A helical minibinder against an ArsR-type helix-turn-helix protein

The starting design is a 66-residue minibinder that lays its second helix across an HTH arsR-type domain-containing protein from Actinomycetes, with its first helix and an acidic loop adding contacts.

Target sequence: MTMIPVVDNAPFEVADGHAALFHALSEPTRLALLQHLSTGEHRVRGLVEHMHLAQSTVSKHLACLRDCGLVTVRTEGRASWFALADPARLTDLLETAETLLAASGASLSLKAHCDHAELEEGEL

Starting design: MKKIIKLKKKIIEVLKEFENDSSYRSAYFSAEIEYREMFEEEEDDGVPSEEEFKYYFELLYKLKKQ

Folding the sequences together gives this model.
Amino acid sequence: MTMIPVVDNAPFEVADGHAALFHALSEPTRLALLQHLSTGEHRVRGLVEHMHLAQSTVSKHLACLRDCGLVTVRTEGRASWFALADPARLTDLLETAETLLAASGASLSLKAHCDHAELEEGEL
Amino acid sequence: MKKIIKLKKKIIEVLKEFENDSSYRSAYFSAEIEYREMFEEEEDDGVPSEEEFKYYFELLYKLKKQ
């Protein structure tokens, strides 16, 4: 990643860390993992069951989230337990993102997409 | 040993996930999780040691980079 140009009189500063953070958050699978972890600490095997992906794929995404500081891991025996590193700050970030999307009229219908898939071709 | 063969196959599987510009640290982290989880039900003396895991991970990681 090349150096980000400086903009005079800008109301905020950006850096490579912002790019890395948003890169980590841009992947739908990683957002789903963060959403699951918002309910509490989860074992890798538990996350795999929710994601319907190969365990190596889930662990790769978890490595990315850990490297950018969004999740922590603790080992209990041979089990790896993952948790959000800072649930409050992540929640604040995502809530701000939601308000930004709502203000633009570009509402993200992730819940509507999930509801449609669960309902197939109709109600019930 | 059959468990060493299983471990090597798992490391290769993990490294396929990291073939595009993934860091050594991230790949090692993911492989270590798999190593611990795949032998969860085994007694410690029947499991490849952490030293053996590190050795095979390093070997396979270098081969992937060539």

Every structure here is modelled, and every verdict on binding is a prediction rather than a measurement.

In the binder's first helix, E17 lies against target S56, T57 and K60. In the second, F29 and I33 cover a patch that includes target V44, A63 and F82, while binder E34 hydrogen-bonds to target Q55 and S59. The end of this helix and the loop beyond it face target R43, R45 and R78. Each variant is compared with its parent, the best design so far, and all substitutions are in the binder.

Here V47→Y is examined. Predicted binding is essentially unaffected by it. In the loop, valine only grazes target R78, whereas tyrosine rests against it. Binder E37 gains contact with target V44, but hydrogen bonds to target S59 and R78 disappear, so gains and losses may cancel. The parent is kept.

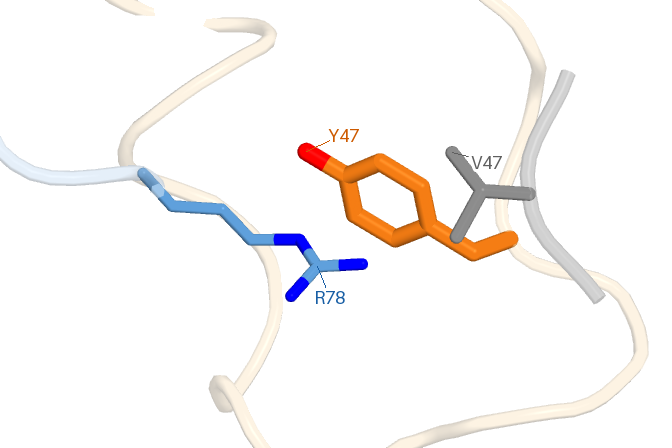
V47→Y beside target R78, with the old side chain gray, the new one orange and the target blue. Throughout, dashed lines are the polar contacts of just the one model drawn; a bond that most other predictions lack is treated as absent in the text.

After E17→R, predicted binding is reduced. The glutamate hydrogen-bonds to target T57 and, through a backbone contact, to K60. The arginine variant cannot be placed reliably, so repulsion from target K60 is only a possible cause. E17 stays.

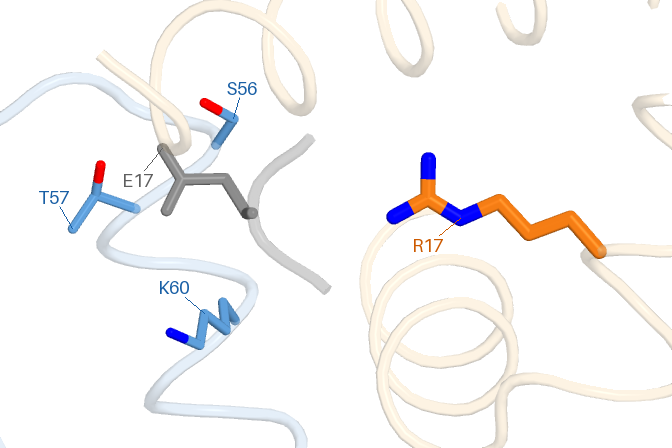
E17→R, laid onto the parent's pose, with target S56, T57 and K60.

The variant combining E34→K and E40→Q is classed as lowering predicted affinity. One substitution reverses the charge of the group bonded to target Q55 and S59, and the other neutralizes the loop's partner for target R43 and R45. Either could be costly on this basic surface, but no dependable pose emerges and their effects cannot be separated. Neither is kept.

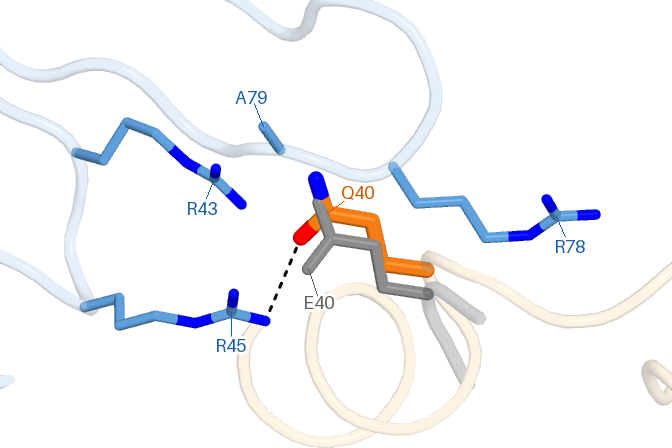
E40→Q with target R43, R45, R78 and A79.

The substitution F18→D, in the first helix, enhances predicted binding. The ring lies against target K60, which the short aspartate scarcely reaches. Binder E17 loses its contacts with target S56 and T57, while binder E32 gains a salt bridge to target R66, and binder S23 and F29 engage target D67. The benefit may therefore be indirect. This variant becomes the parent.

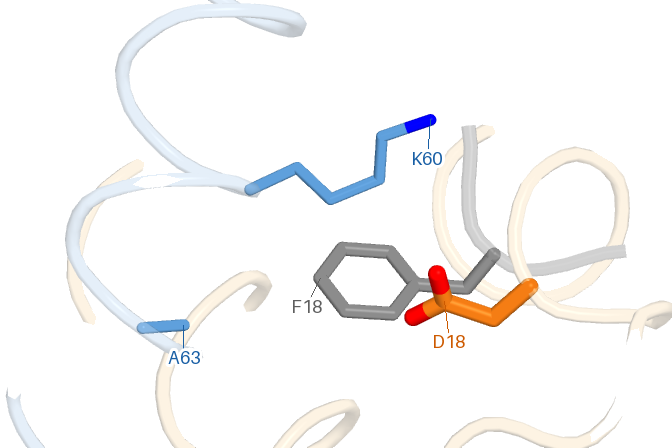
F18→D with target K60 and A63.

Modelled binding after F29→Y is improved. Both rings sit on target A63, R66 and D67, and binder R25, a helical turn away, gains a hydrogen bond to the backbone of target D67. A hydroxyl plausibly suits this partly charged patch while preserving the ring's fit. Y29 is carried forward.

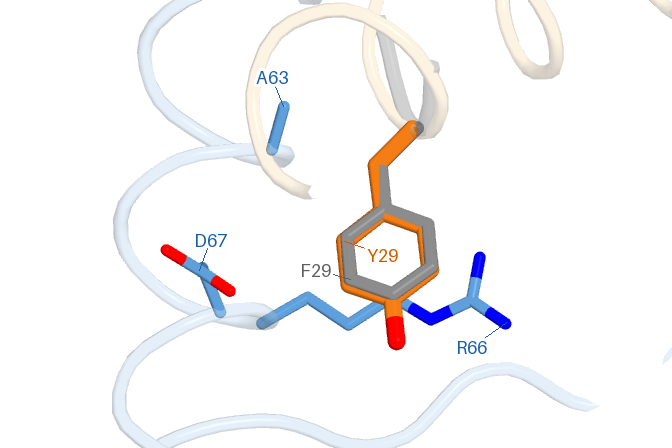
F29→Y with target A63, R66 and D67.

Together, E17→R and R36→V are predicted to be strongly affinity-reducing. Position 17 trades its backbone hydrogen bond with target K60 for one with S56. In the second helix, R36 leans on target T75, whereas valine merely brushes target R78 and S80, and binder V47 also leaves target R78. Lost reach may matter, but E17→R was unfavorable alone, so the valine's share is unknown. The parent stands.

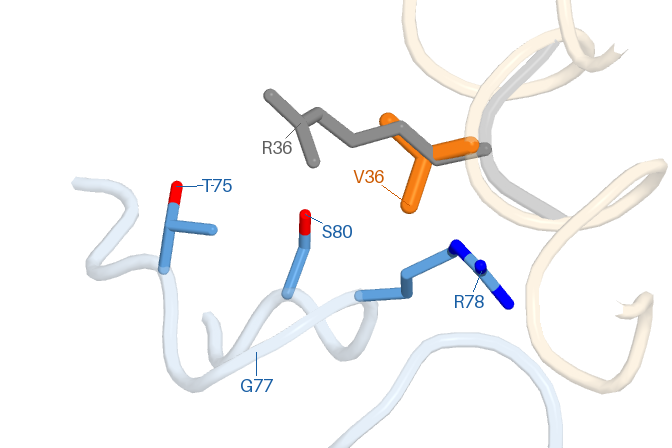
R36→V with target T75, G77, R78 and S80.

Here F39→T, at the end of the second helix, is examined. Predicted binding is greatly diminished by it. Both residues make a backbone hydrogen bond with target R78, so the contacts do not explain the loss. Small, β-branched threonine may support the helix end less well. F39 is retained.

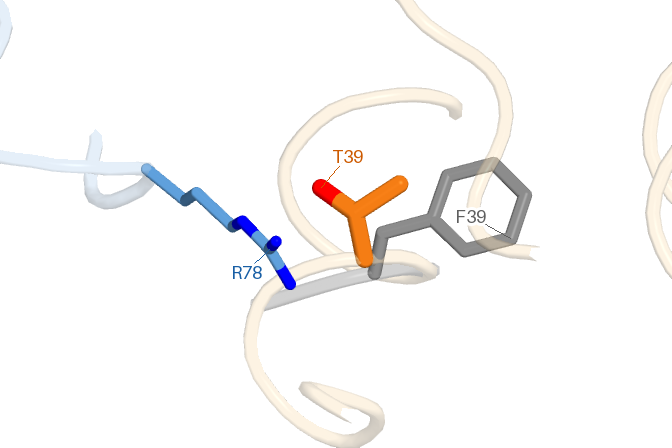
F39→T with target R78.

With K3→L and E41→D, computed binding is about the same. Position 3, in the first helix, has no lasting contact with the target in either form, and both acids at loop position 41 pair with target R45. The pair is not adopted.

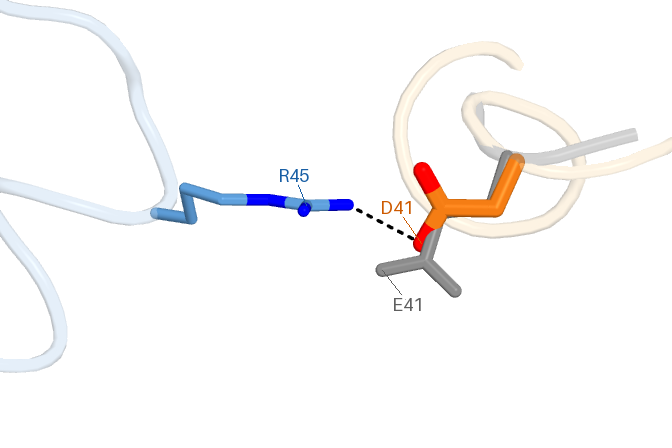
E41→D with target R45.

E17→Q is classed as affinity-neutral in the model. A hydrogen bond to target S56 replaces the backbone bond with target K60, suggesting that a polar side chain of this size serves without a negative charge. The parent keeps E17.

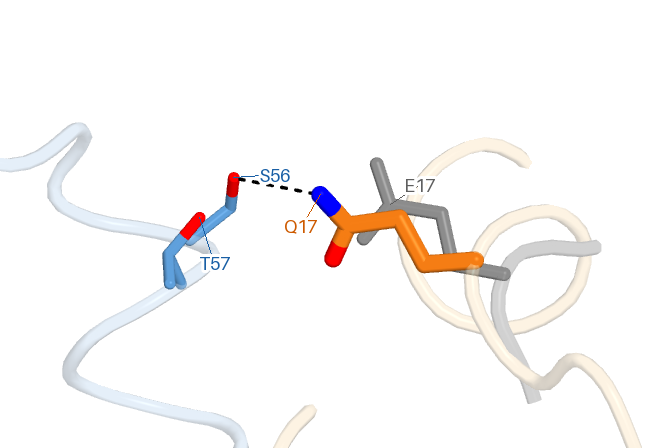
E17→Q with target S56 and T57.

Introducing S26→Y and I33→S into the second helix sharply diminishes predicted binding. In the parent, S26 touches target D67 and I33 nestles against target V44, S59 and F82. The variant finds no convincing pose. Removing a hydrophobic anchor is a plausible cause, though crowding by the tyrosine could contribute. Both are set aside.

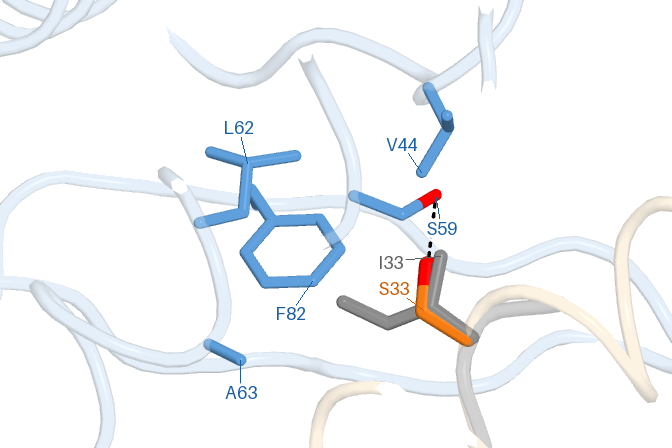
I33→S with target V44, S59, L62, A63 and F82.

After S26→K and E43→P, binding is predicted to improve. Lysine, like serine, lies against target D67, while binder R25 gives up its packing there. Loop position 43 stays at the fringe of target R78. Lysine may complement the nearby acid, or proline may stiffen the loop, but the contacts show no clear gain and neither substitution is isolated. Both enter the parent.

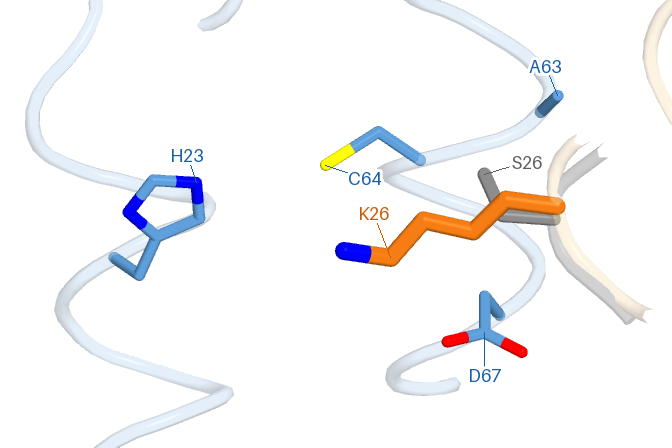
S26→K with target H23, A63, C64 and D67.

V47→W is classed as reducing predicted affinity. Valine in this parent already rests on target R78, as the indole does. New contacts form with target S56, C64 and R78, but binder F39 loses its backbone bond to target R78, binder E40 its salt bridge to target R43, and binder E37 its contact with target Q55. The bulky ring seems to unsettle its surroundings, and V47 stays.

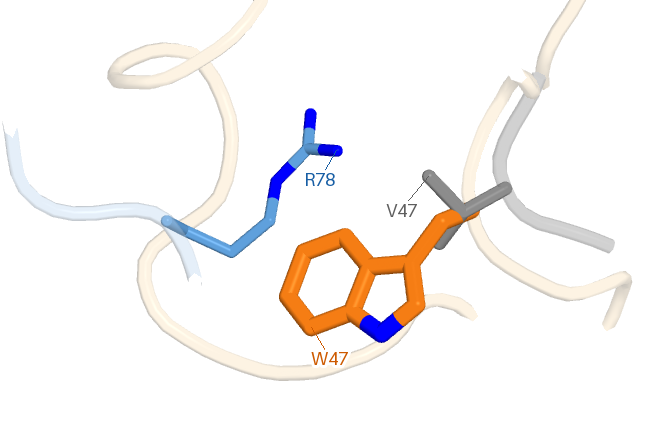
V47→W with target R78.

Here Y29→W is examined. Modelled binding is diminished by it. Tryptophan meets the same target A63, R66 and D67, so the contacts offer no explanation, though the larger ring may fit less well. Y29 is kept.

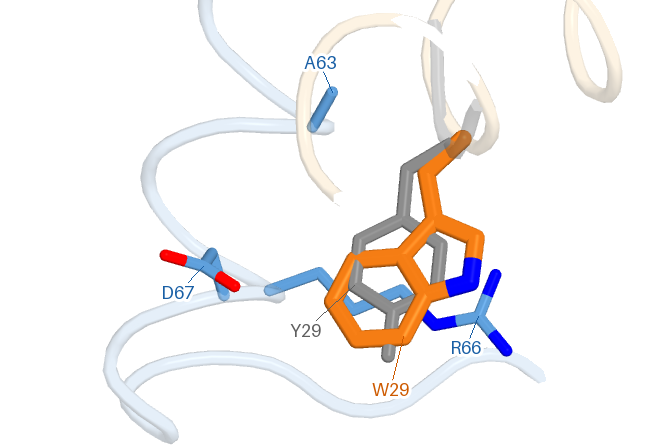
Y29→W with target A63, R66 and D67.

Predicted binding after D18→F is improved. The ring again lies along target K60, where aspartate hardly touches, and F18 returns to the parent. The opposite substitution was also favored, before positions 26, 29 and 43 changed. The preference may depend on that background or reflect uncertainty in the predictions, and packing alone cannot explain both results.

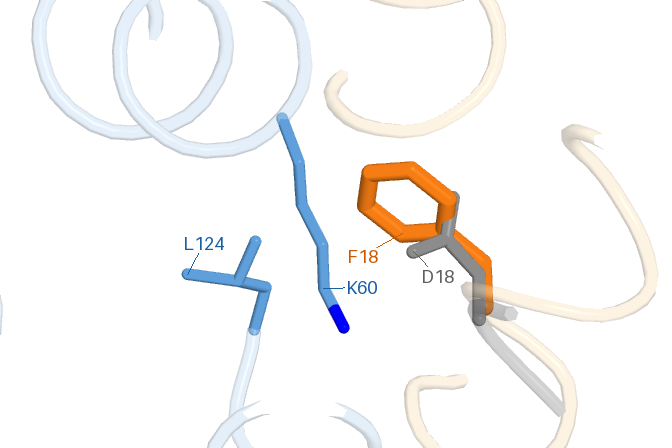
D18→F with target K60 and L124.

On its own, E41→D is predicted to be affinity-neutral. The salt bridge to target R45 survives, perhaps because the loop can accommodate a shorter acid. The parent is unchanged.

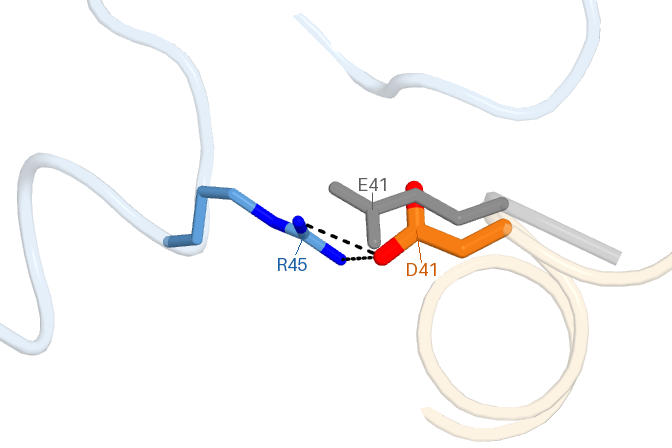
E41→D beside target R45.

The substitution Y29→D greatly weakens predicted binding. Aspartate still touches target A63 and forms a salt bridge with target R66, but the ring's packing on target R66 and D67 is gone. Binder E32 loses its own bridge to target R66, and binder R25 loses both its bridge and its hydrogen bond to target D67. The new ion pair apparently cannot repay the lost network, and Y29 remains.

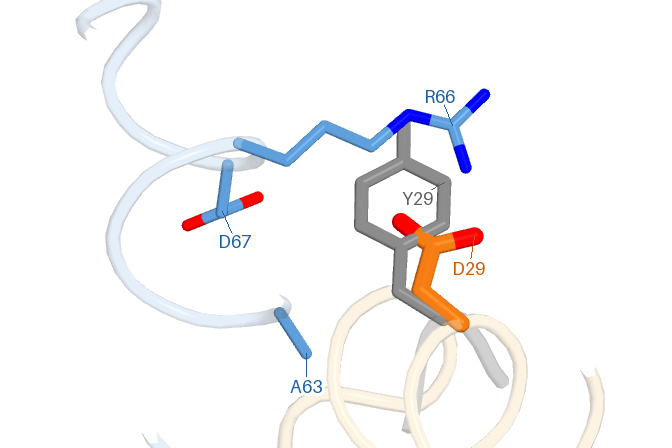
Y29→D with target A63, R66 and D67.

After K26→R, computed binding is essentially unchanged. Both side chains lie on target C64 and D67. Arginine adds a salt bridge to the latter, possibly of little value because binder R25 already pairs with that acid. K26 is retained.

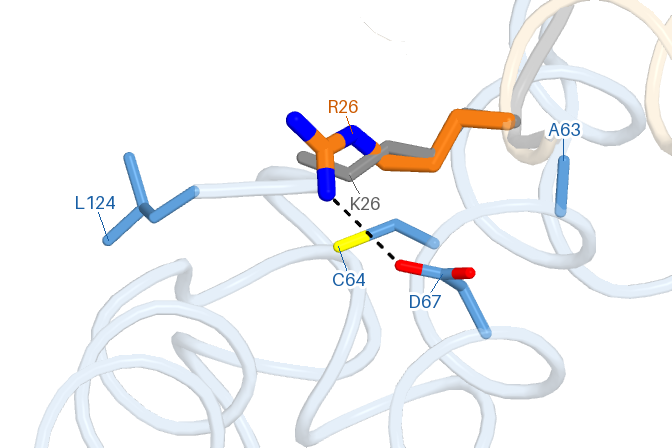
K26→R with target A63, C64, D67 and L124.

The best design of the series carries S26→K, F29→Y and E43→P, with F18 as at the start. Its interface is modelled with confidence, and it is predicted to bind far better than the starting design.

Final design: MKKIIKLKKKIIEVLKEFENDSSYRKAYYSAEIEYREMFEEEPDDGVPSEEEFKYYFELLYKLKKQ

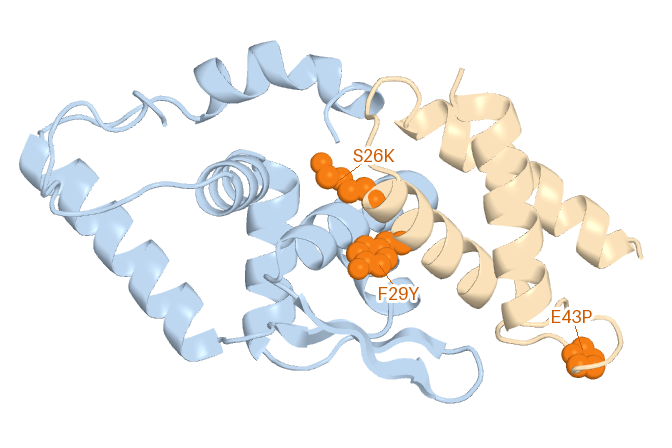
The final complex, with the target pale blue, the binder pale orange and the side chains that differ from the start as orange spheres.

The predictions favor an interface carried by the binder's second helix. Position 29 does best with a single aromatic ring over target A63, R66 and D67, with tyrosine ahead of phenylalanine and tryptophan and far ahead of aspartate. Beside it, binder R25 and E32 pair with target D67 and R66, and either lysine or arginine serves at 26 in a design that also has P43. The favored design keeps hydrophobic I33 against target V44 and F82, hydrogen-bonding E34 at target Q55 and S59, and long R36 at target T75, although each was changed only alongside another residue.

Facing target R43, R45 and R78, the predictions favor F39 followed by an acidic loop, with either acid at 41 and no advantage in a residue larger than valine at 47. In the first helix, glutamate or glutamine suits 17, while 18 shows no consistent preference. They disfavor arginine at 17, threonine at 39, tryptophan at 47, removing the acids at 34 and 40 together, and trading the ring at 29 for a salt bridge.